# Designing a minibinder for a DUF115 domain-containing protein

The target is a DUF115 domain-containing protein from the TACK group.

Target sequence: MAQALVEEYRFGRIVIEGKAYERDVIVTPSGVLSPWWRKEGHLLTLEDLEEAAEAQVDCVVIGTGYSGMMEVLDDVVERFRKKGVKVYIADTRKAVEIYNQLVQKGAKVLAAFHLTC

Starting binder sequence: HNSIRRVKAFDYDKGEYVYLEVDKNDKEELIEAFEIVADKLEKKYKGRKREKKVRKFIKEKRKKALELSGDDAVLQIAIVLNYLNPKIQ

Modelled complex:
Amino acid sequence: MAQALVEEYRFGRIVIEGKAYERDVIVTPSGVLSPWWRKEGHLLTLEDLEEAAEAQVDCVVIGTGYSGMMEVLDDVVERFRKKGVKVYIADTRKAVEIYNQLVQKGAKVLAAFHLTC
Amino acid sequence: HNSIRRVKAFDYDKGEYVYLEVDKNDKEELIEAFEIVADKLEKKYKGRKREKKVRKFIKEKRKKALELSGDDAVLQIAIVLNYLNPKIQ
């Protein structure tokens, strides 16, 4: 029932439930999807989230990369806000901290983590 | 000698990792490697929508590559290498 915490993050690598991922990830209450592909590597659109956008969650956390270089289109944020879901966007080092804090408080979280730039 | 670092990036067009090996203690080699990757990145985005943003990004990482040493300088190479090979439509 409780979501797993992120155990470690560094440039290009994230560890969740003892498993290391070196490609981008989407994390939901149901588990981890990796590799996560985007049509453009520097841009996040609603299409890139596919069925994960329909996850029943309290909040969304978007990690925009180690250097924060991934752009998030406004449509992504608006989609969730219309559903009453709060959206957090930060570079991935900060996004992981936010994700863990939310999960520790018992929130159901959809997270999208870009692991490199 | 454990000074060799293997920098990697996923090449989305090939569907495989590409690698670059550098000696973290050889500053001249580190700067040369950085500039080879930076040149490729600049050429890839020349005339594209993101060109200005990419040039600014390279400038920032070049400054860090010049100022830092060891693993911190190697990280700057890894950052620009990974930016080079995203899938572009």

All structures and effects on binding described here are computed predictions, not laboratory measurements.

## Helix 3 and the C-terminal loop

In the starting binder, Asn82 on helix 3 rests against target Phe11 and Thr116, Lys87 hydrogen-bonds backbone to backbone with target Gly41, and Gln89 touches target Lys39. What follows from combining Asn82 to Met, Lys87 to Ser and Gln89 to Trp?

Result: The mutant is predicted to weaken binding, so the starting design remains the current lead. No reliable bound structure emerges, and the loss cannot be assigned to any one mutation.

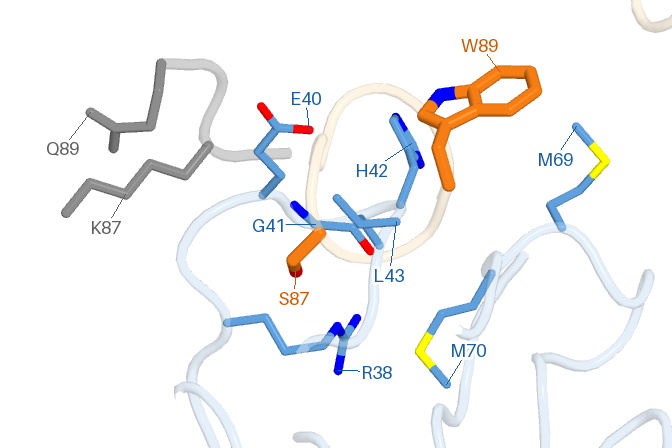
Gln89 to Trp and Lys87 to Ser are overlaid on the earlier pose near target Glu40, Gly41 and His42, with old side chains gray, new ones orange and target residues blue. The close-ups each come from a single predicted structure, whose polar contacts are dashed; only those that persist from model to model count as bonds in the text.

Binder Pro86, at the end of helix 3, lies against target His42. How does Pro86 to Glu fare?

Result: This mutation is predicted to be damaging and is set aside. The mutant's placement is uncertain, leaving no contacts to explain why.

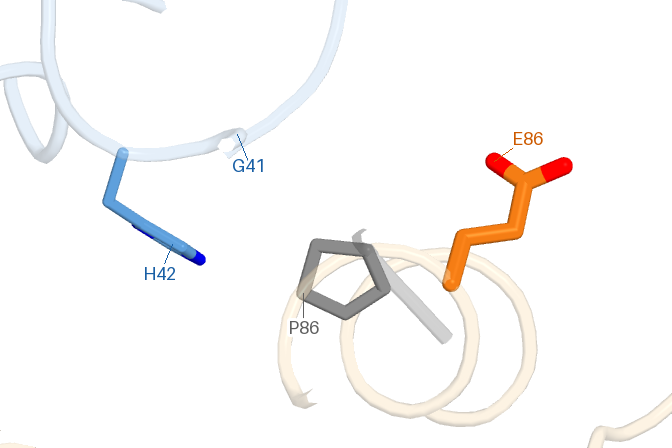
Pro86 to Glu is shown beside target Gly41 and His42.

On binder helix 3, Leu75 meets target Phe11 and Tyr66, while Tyr83 meets target His42, Met69 and Cys117. Binder Gln89 touches target Lys39. What do Leu75 to Tyr, Tyr83 to Phe and Gln89 to Met do together?

Result: They are predicted to weaken binding, and none is kept. The complex is poorly defined. Crowding at position 75 or loss of the hydroxyl at 83 could contribute, but the effects are not separated.

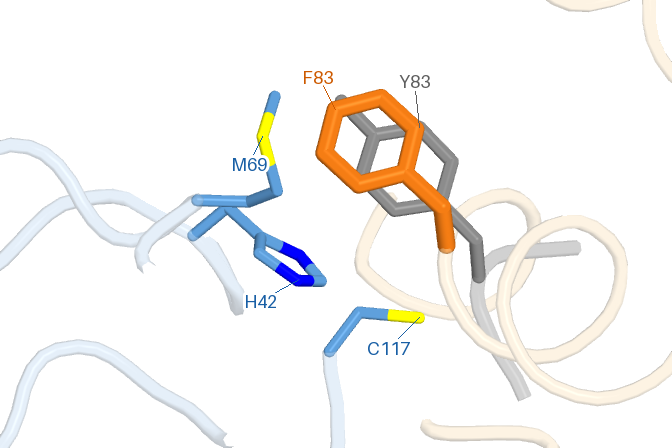
Tyr83 to Phe appears with target His42, Met69 and Cys117.

## Helix 2, strand 1 and the adjoining loops

Phe57 on binder helix 2 sits against the sulfur-containing target residues Met69 and Cys117. What is the effect of Phe57 to Trp?

Result: The swap is predicted to be damaging, so Phe57 stays. The mutant has no dependable docking position. Aromatic rings generally pair well with sulfur, but the larger indole may not fit here.

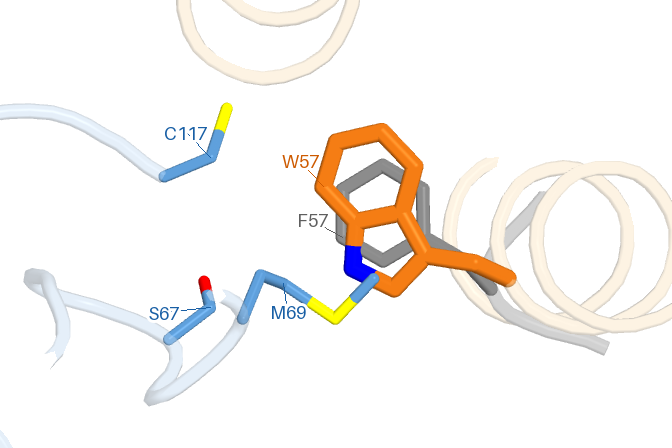
Phe57 to Trp is drawn with target Ser67, Met69 and Cys117.

Lys49, in a binder loop, has no lasting contact with the target. Does Lys49 to Arg matter?

Result: The mutation is predicted to be tolerated, with about the same binding, and the current lead is unchanged. Arginine also stays clear of the target and keeps the positive charge, which probably explains the similarity.

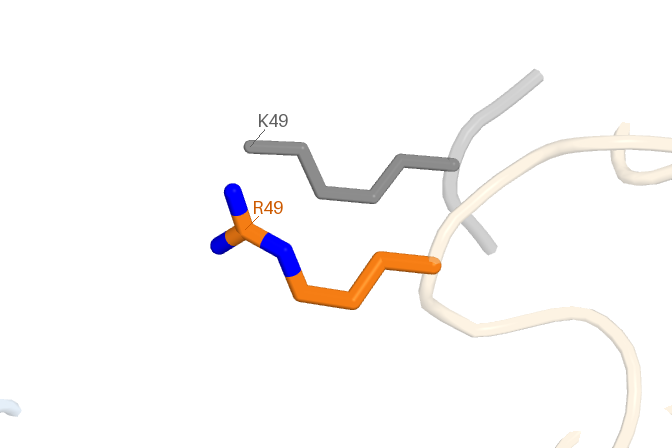
Lys49 to Arg is shown with no target residue near enough to draw.

Tyr12, in the binder loop after strand 1, leans on target Trp37. What happens with Tyr12 to Leu?

Result: Predicted binding is about the same, and the mutation is not adopted. Leu12 makes no steady target contact. Elsewhere, binder Lys8 loses its salt bridge to target Glu22, and binder Phe10 and Phe57 part from target Arg23 and Cys117, respectively. This suggests that these contacts and the tyrosine ring add little in this design.

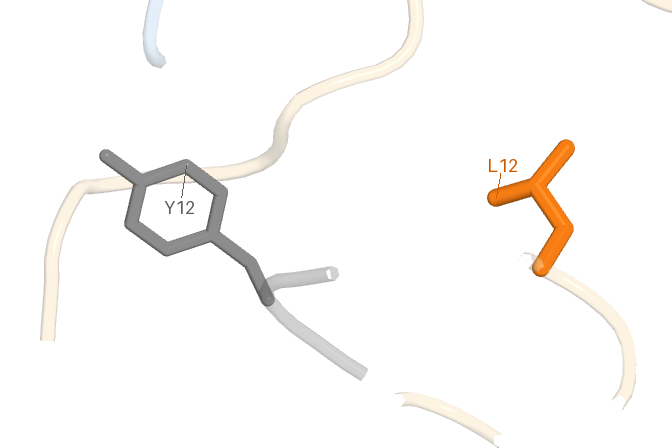
Tyr12 to Leu is shown with the old binder overlaid on the new pose and no target residue in drawing range.

Phe10 on binder strand 1 lies against target Arg23 and Trp37. Binder loop residue Arg50 touches target His42 and forms a salt bridge with target Glu71, while Ala78 on helix 3 grazes target Phe11. How do Phe10 to Trp, Arg50 to Asn and Ala78 to Met fare together?

Result: The combination is predicted to weaken binding and is dropped. No clear binding mode emerges. Neutral asparagine cannot preserve the salt bridge, though either enlarged side chain might also be responsible.

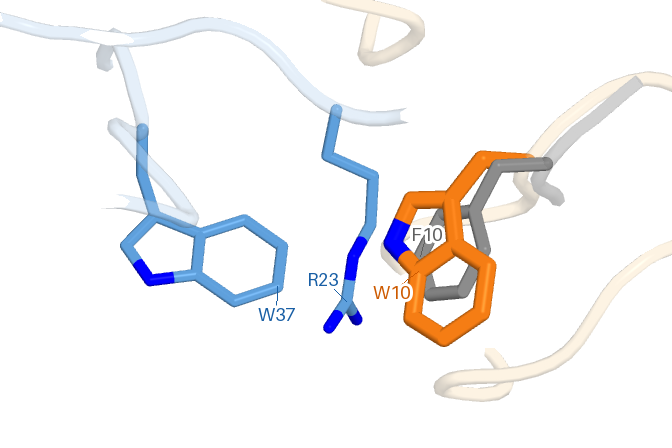
Phe10 to Trp, from the combined mutant, appears with target Arg23 and Trp37.

What does Phe10 to Trp do alone, replacing only the binder ring that touches target Arg23 and Trp37?

Result: It too is predicted to be damaging, and Phe10 is retained. The bound arrangement is again uncertain, perhaps because indole is too bulky. This mutation could account for the preceding loss, although that does not clear its companions.

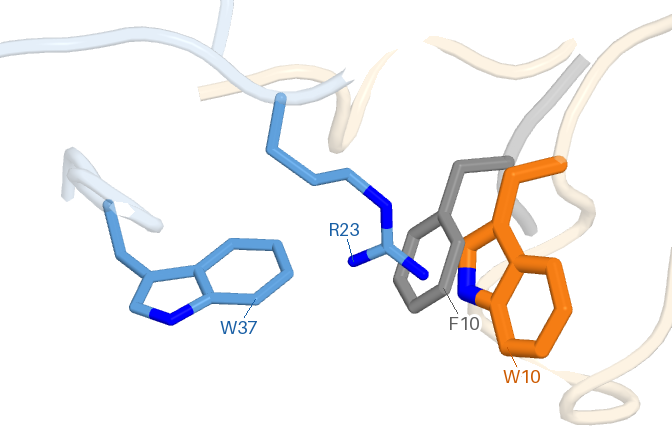
Phe10 to Trp alone is drawn beside target Arg23 and Trp37.

Lys61 on binder helix 2 hydrogen-bonds to target Ser67. What comes of Lys61 to Ile?

Result: Weaker binding is predicted, so lysine stays. The mutant cannot be placed reliably. Isoleucine's short, nonpolar side chain cannot make the hydrogen bond and may suit this polar spot poorly.

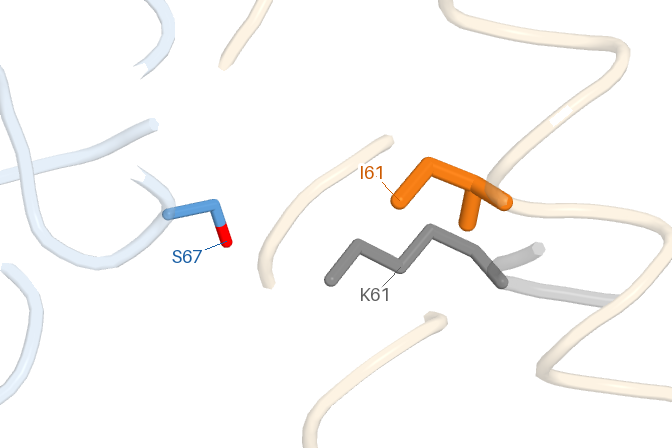
Lys61 to Ile is shown with target Ser67.

## The surface around target His42, Met69 and Phe11

Tyr17 on binder strand 2 just brushes target Glu22 and Arg23, binder Pro86 rests on target His42, and Ile88 in the binder's terminal loop has no steady partner. What is the outcome of Tyr17 to Asp, Pro86 to Glu and Ile88 to Asn?

Result: This mutant is predicted to strengthen binding and becomes the current lead, carrying all three mutations forward. Glu86 lies against target His42 and hydrogen-bonds to target His42, His114 and Thr116. Asn88 lightly touches target Glu40, and Asp17 has no lasting contact. A carboxylate plausibly suits those histidine and threonine donors, yet Pro86 to Glu alone is predicted to be damaging. The gain therefore seems to require one or both companion mutations.

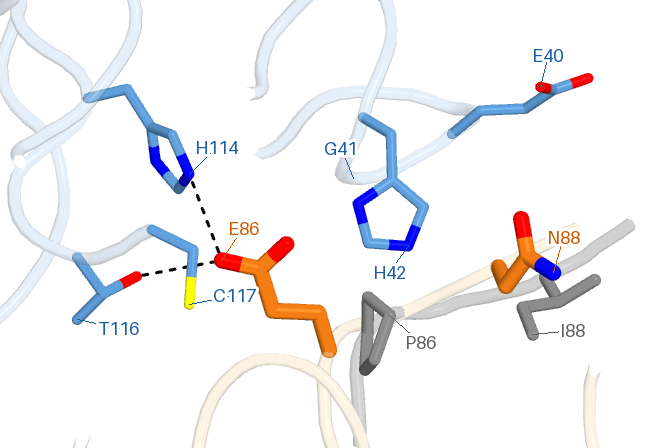
Pro86 to Glu and Ile88 to Asn appear near target Glu40, His42, His114 and Thr116.

Lys53 on binder helix 2 lies along target Met69. How does Lys53 to Ala affect the current lead?

Result: It is predicted to weaken binding greatly and is discarded. No trustworthy complex results. Lysine's long hydrocarbon stem probably supplies packing against methionine that alanine is too short to provide.

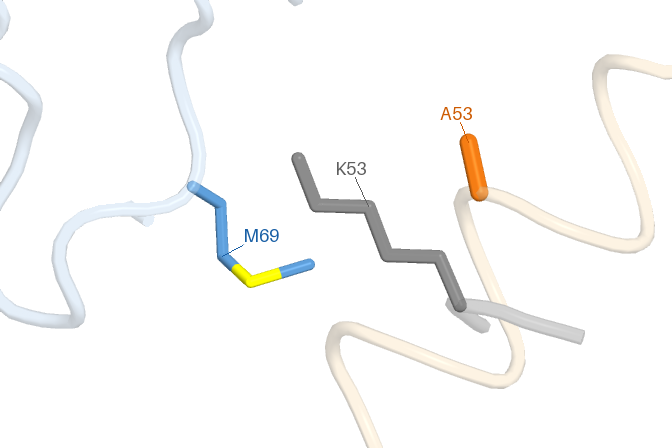
Lys53 to Ala is overlaid on the earlier pose beside target Met69.

Binder Phe57 now touches target Met69. On helix 3, Ile79 covers target Phe11 and Tyr66, and Tyr83 meets target His42, Met69 and Cys117. What happens with Phe57 to Tyr, Ile79 to Gln and Tyr83 to Ser?

Result: The set is predicted to be severely damaging and is not kept. The mutant lacks a well-defined position on the target. Adding polarity and removing a ring probably erodes the hydrophobic interface, though no single mutation can be blamed.

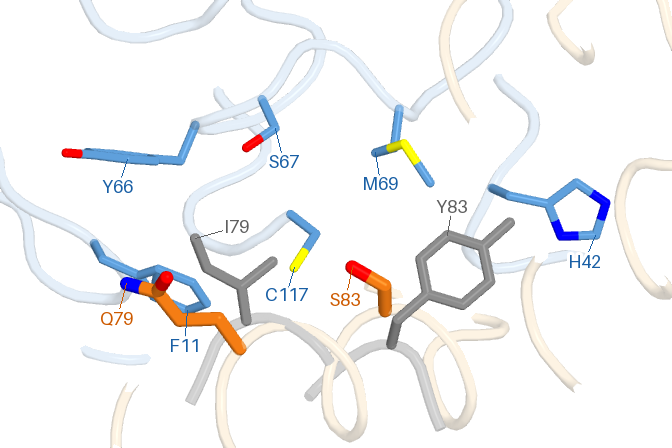
Ile79 to Gln and Tyr83 to Ser are drawn with target Phe11, His42, Tyr66, Met69 and Cys117.

The backbone of binder loop residue Lys87 hydrogen-bonds to that of target Gly41. What does Lys87 to Ser do by itself?

Result: The mutation is predicted to be advantageous and joins the current lead. Ser87 only grazes target His42, but binder Asn88 gains a hydrogen bond to the backbone of target Lys39, and binder Tyr12 reaches target Gly41. The bond from position 87 to target Gly41 disappears, as does that from binder Lys61 to target Ser67. Serine may let the loop settle more favorably. Its earlier appearance in a mutant with weaker predicted binding may reflect the accompanying mutations or the different loop neighbors.

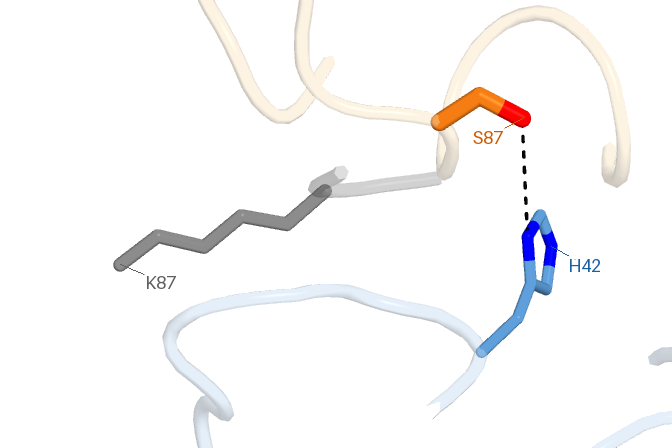
Lys87 to Ser is shown near target His42, with the old binder overlaid on the new pose.

Asn82 on binder helix 3 nestles against target Phe11 and Thr116. What is the effect of Asn82 to Ile?

Result: Predicted binding falls sharply, and Asn82 stays. No bound geometry is reliable, but a branched, nonpolar side chain may fit poorly beside the threonine.

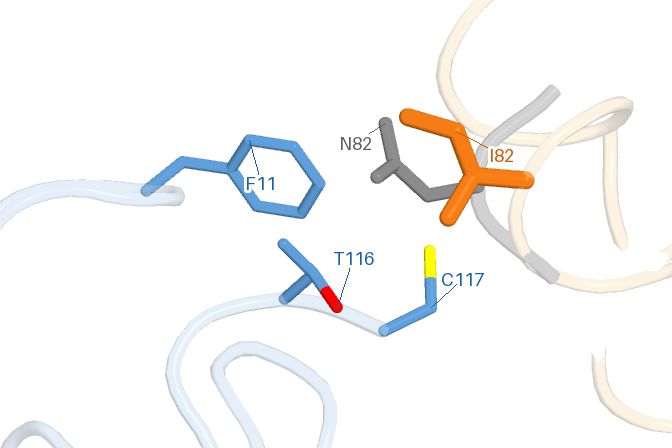
Asn82 to Ile appears with target Phe11, Thr116 and Cys117.

At the same contact with target Phe11 and Thr116, how does the binder mutation Asn82 to Tyr fare?

Result: It is also predicted to be very damaging and is rejected. Tyr82 still touches both residues, but binder Lys8 loses target Glu22, and binder Phe10 loses target Arg23 and Trp37. The larger ring may shift the binder and lift strand 1 away. Along with the isoleucine result and the earlier methionine-containing mutant, this suggests a preference for a compact, polar residue.

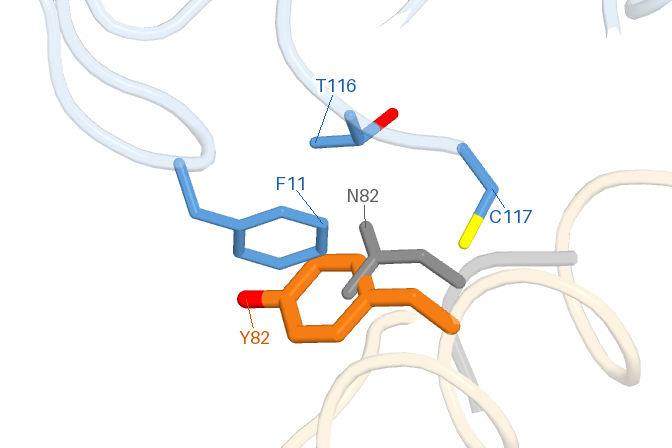
Asn82 to Tyr is drawn with target Phe11, Thr116 and Cys117.

## The loop after strand 1, and helix 1

Binder Tyr12 now rests against target Trp37 and Gly41. What follows from Tyr12 to Arg?

Result: The mutation is predicted to strengthen binding greatly, and this mutant becomes the current lead. Arg12 keeps contact with target Trp37 and hydrogen-bonds to the backbone of target Arg38 and Lys39. Binder Lys61 regains its bond to target Ser67, and binder Asn88 adds one to the backbone of target Gly41. Arginine can lie along an aromatic ring while donating hydrogen bonds to backbone carbonyls, which may explain a gain that leucine does not give in the starting design.

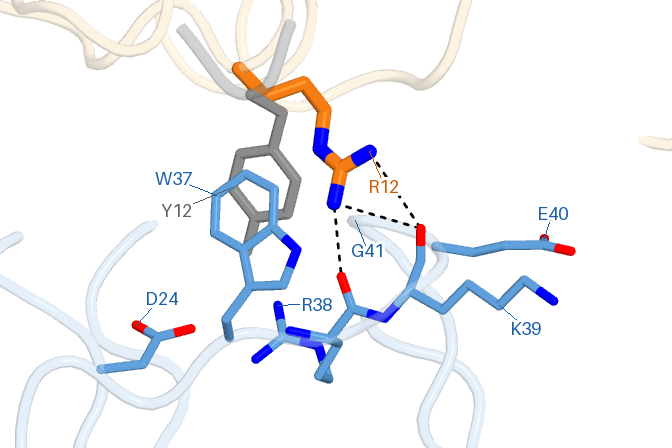
Tyr12 to Arg is shown near target Trp37, Arg38, Lys39 and Gly41.

Glu29 on binder helix 1 makes no persistent target contact. What does Glu29 to Gly change?

Result: It is predicted to be tolerated, with no clear gain, and is not carried forward. Gly29 likewise has no steady partner, so the position probably contributes little to the interface.

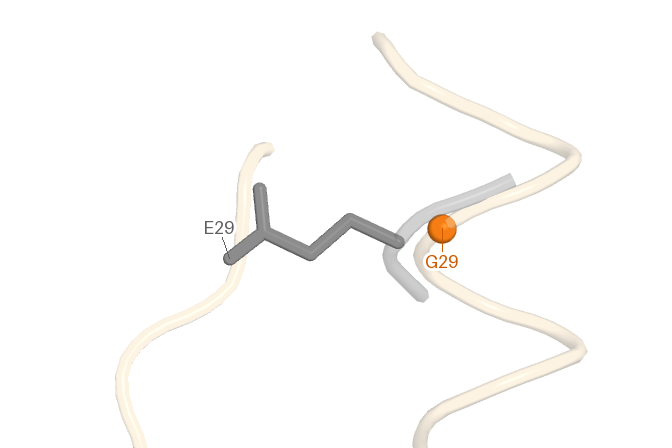
Glu29 to Gly appears with no target residue close enough to show.

## The whole interface

The best design overall carries Tyr12 to Arg, Tyr17 to Asp, Pro86 to Glu, Lys87 to Ser and Ile88 to Asn. It is predicted to bind far better than the starting design, with a confidently modelled interface.

Final binder sequence: HNSIRRVKAFDRDKGEDVYLEVDKNDKEELIEAFEIVADKLEKKYKGRKREKKVRKFIKEKRKKALELSGDDAVLQIAIVLNYLNESNQ

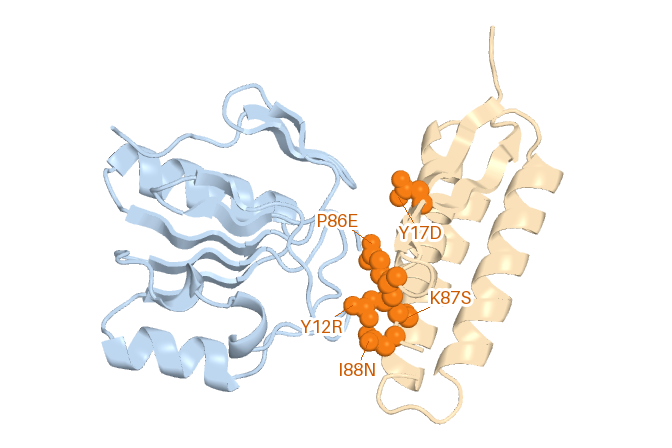
The whole final complex is shown with the target pale blue, the binder pale orange and side chains that differ from the start as orange spheres.

The predictions favor a closely fitted hydrophobic center. Aliphatic Leu75 and Ile79 of the binder cover target Phe11 and Tyr66, with compact, polar Asn82 beside target Phe11 and Thr116. The binder's aromatic Phe57 and Tyr83 and long Lys53 gather around target Met69, while its Phe10 meets target Arg23 and Trp37.

Around this center, they favor polar partners, most clearly arginine at binder position 12 for target Trp37 and the adjacent backbone. In the final model, binder Glu86 hydrogen-bonds to target Thr116, Ser87 to target His42, Asn88 to the backbone of target Lys39 and Gly41, and Lys61 to target Ser67. Positively charged binder Lys8 and Arg50 pair with target Glu22 and Glu71, though neither is mutated alone.

The predictions argue against tryptophan at binder position 10 or 57, alanine at 53, isoleucine at 61, and bulky or nonpolar residues at 82. They also disfavor making the hydrophobic center broadly more polar, and they support Glu86 only together with its companion mutations.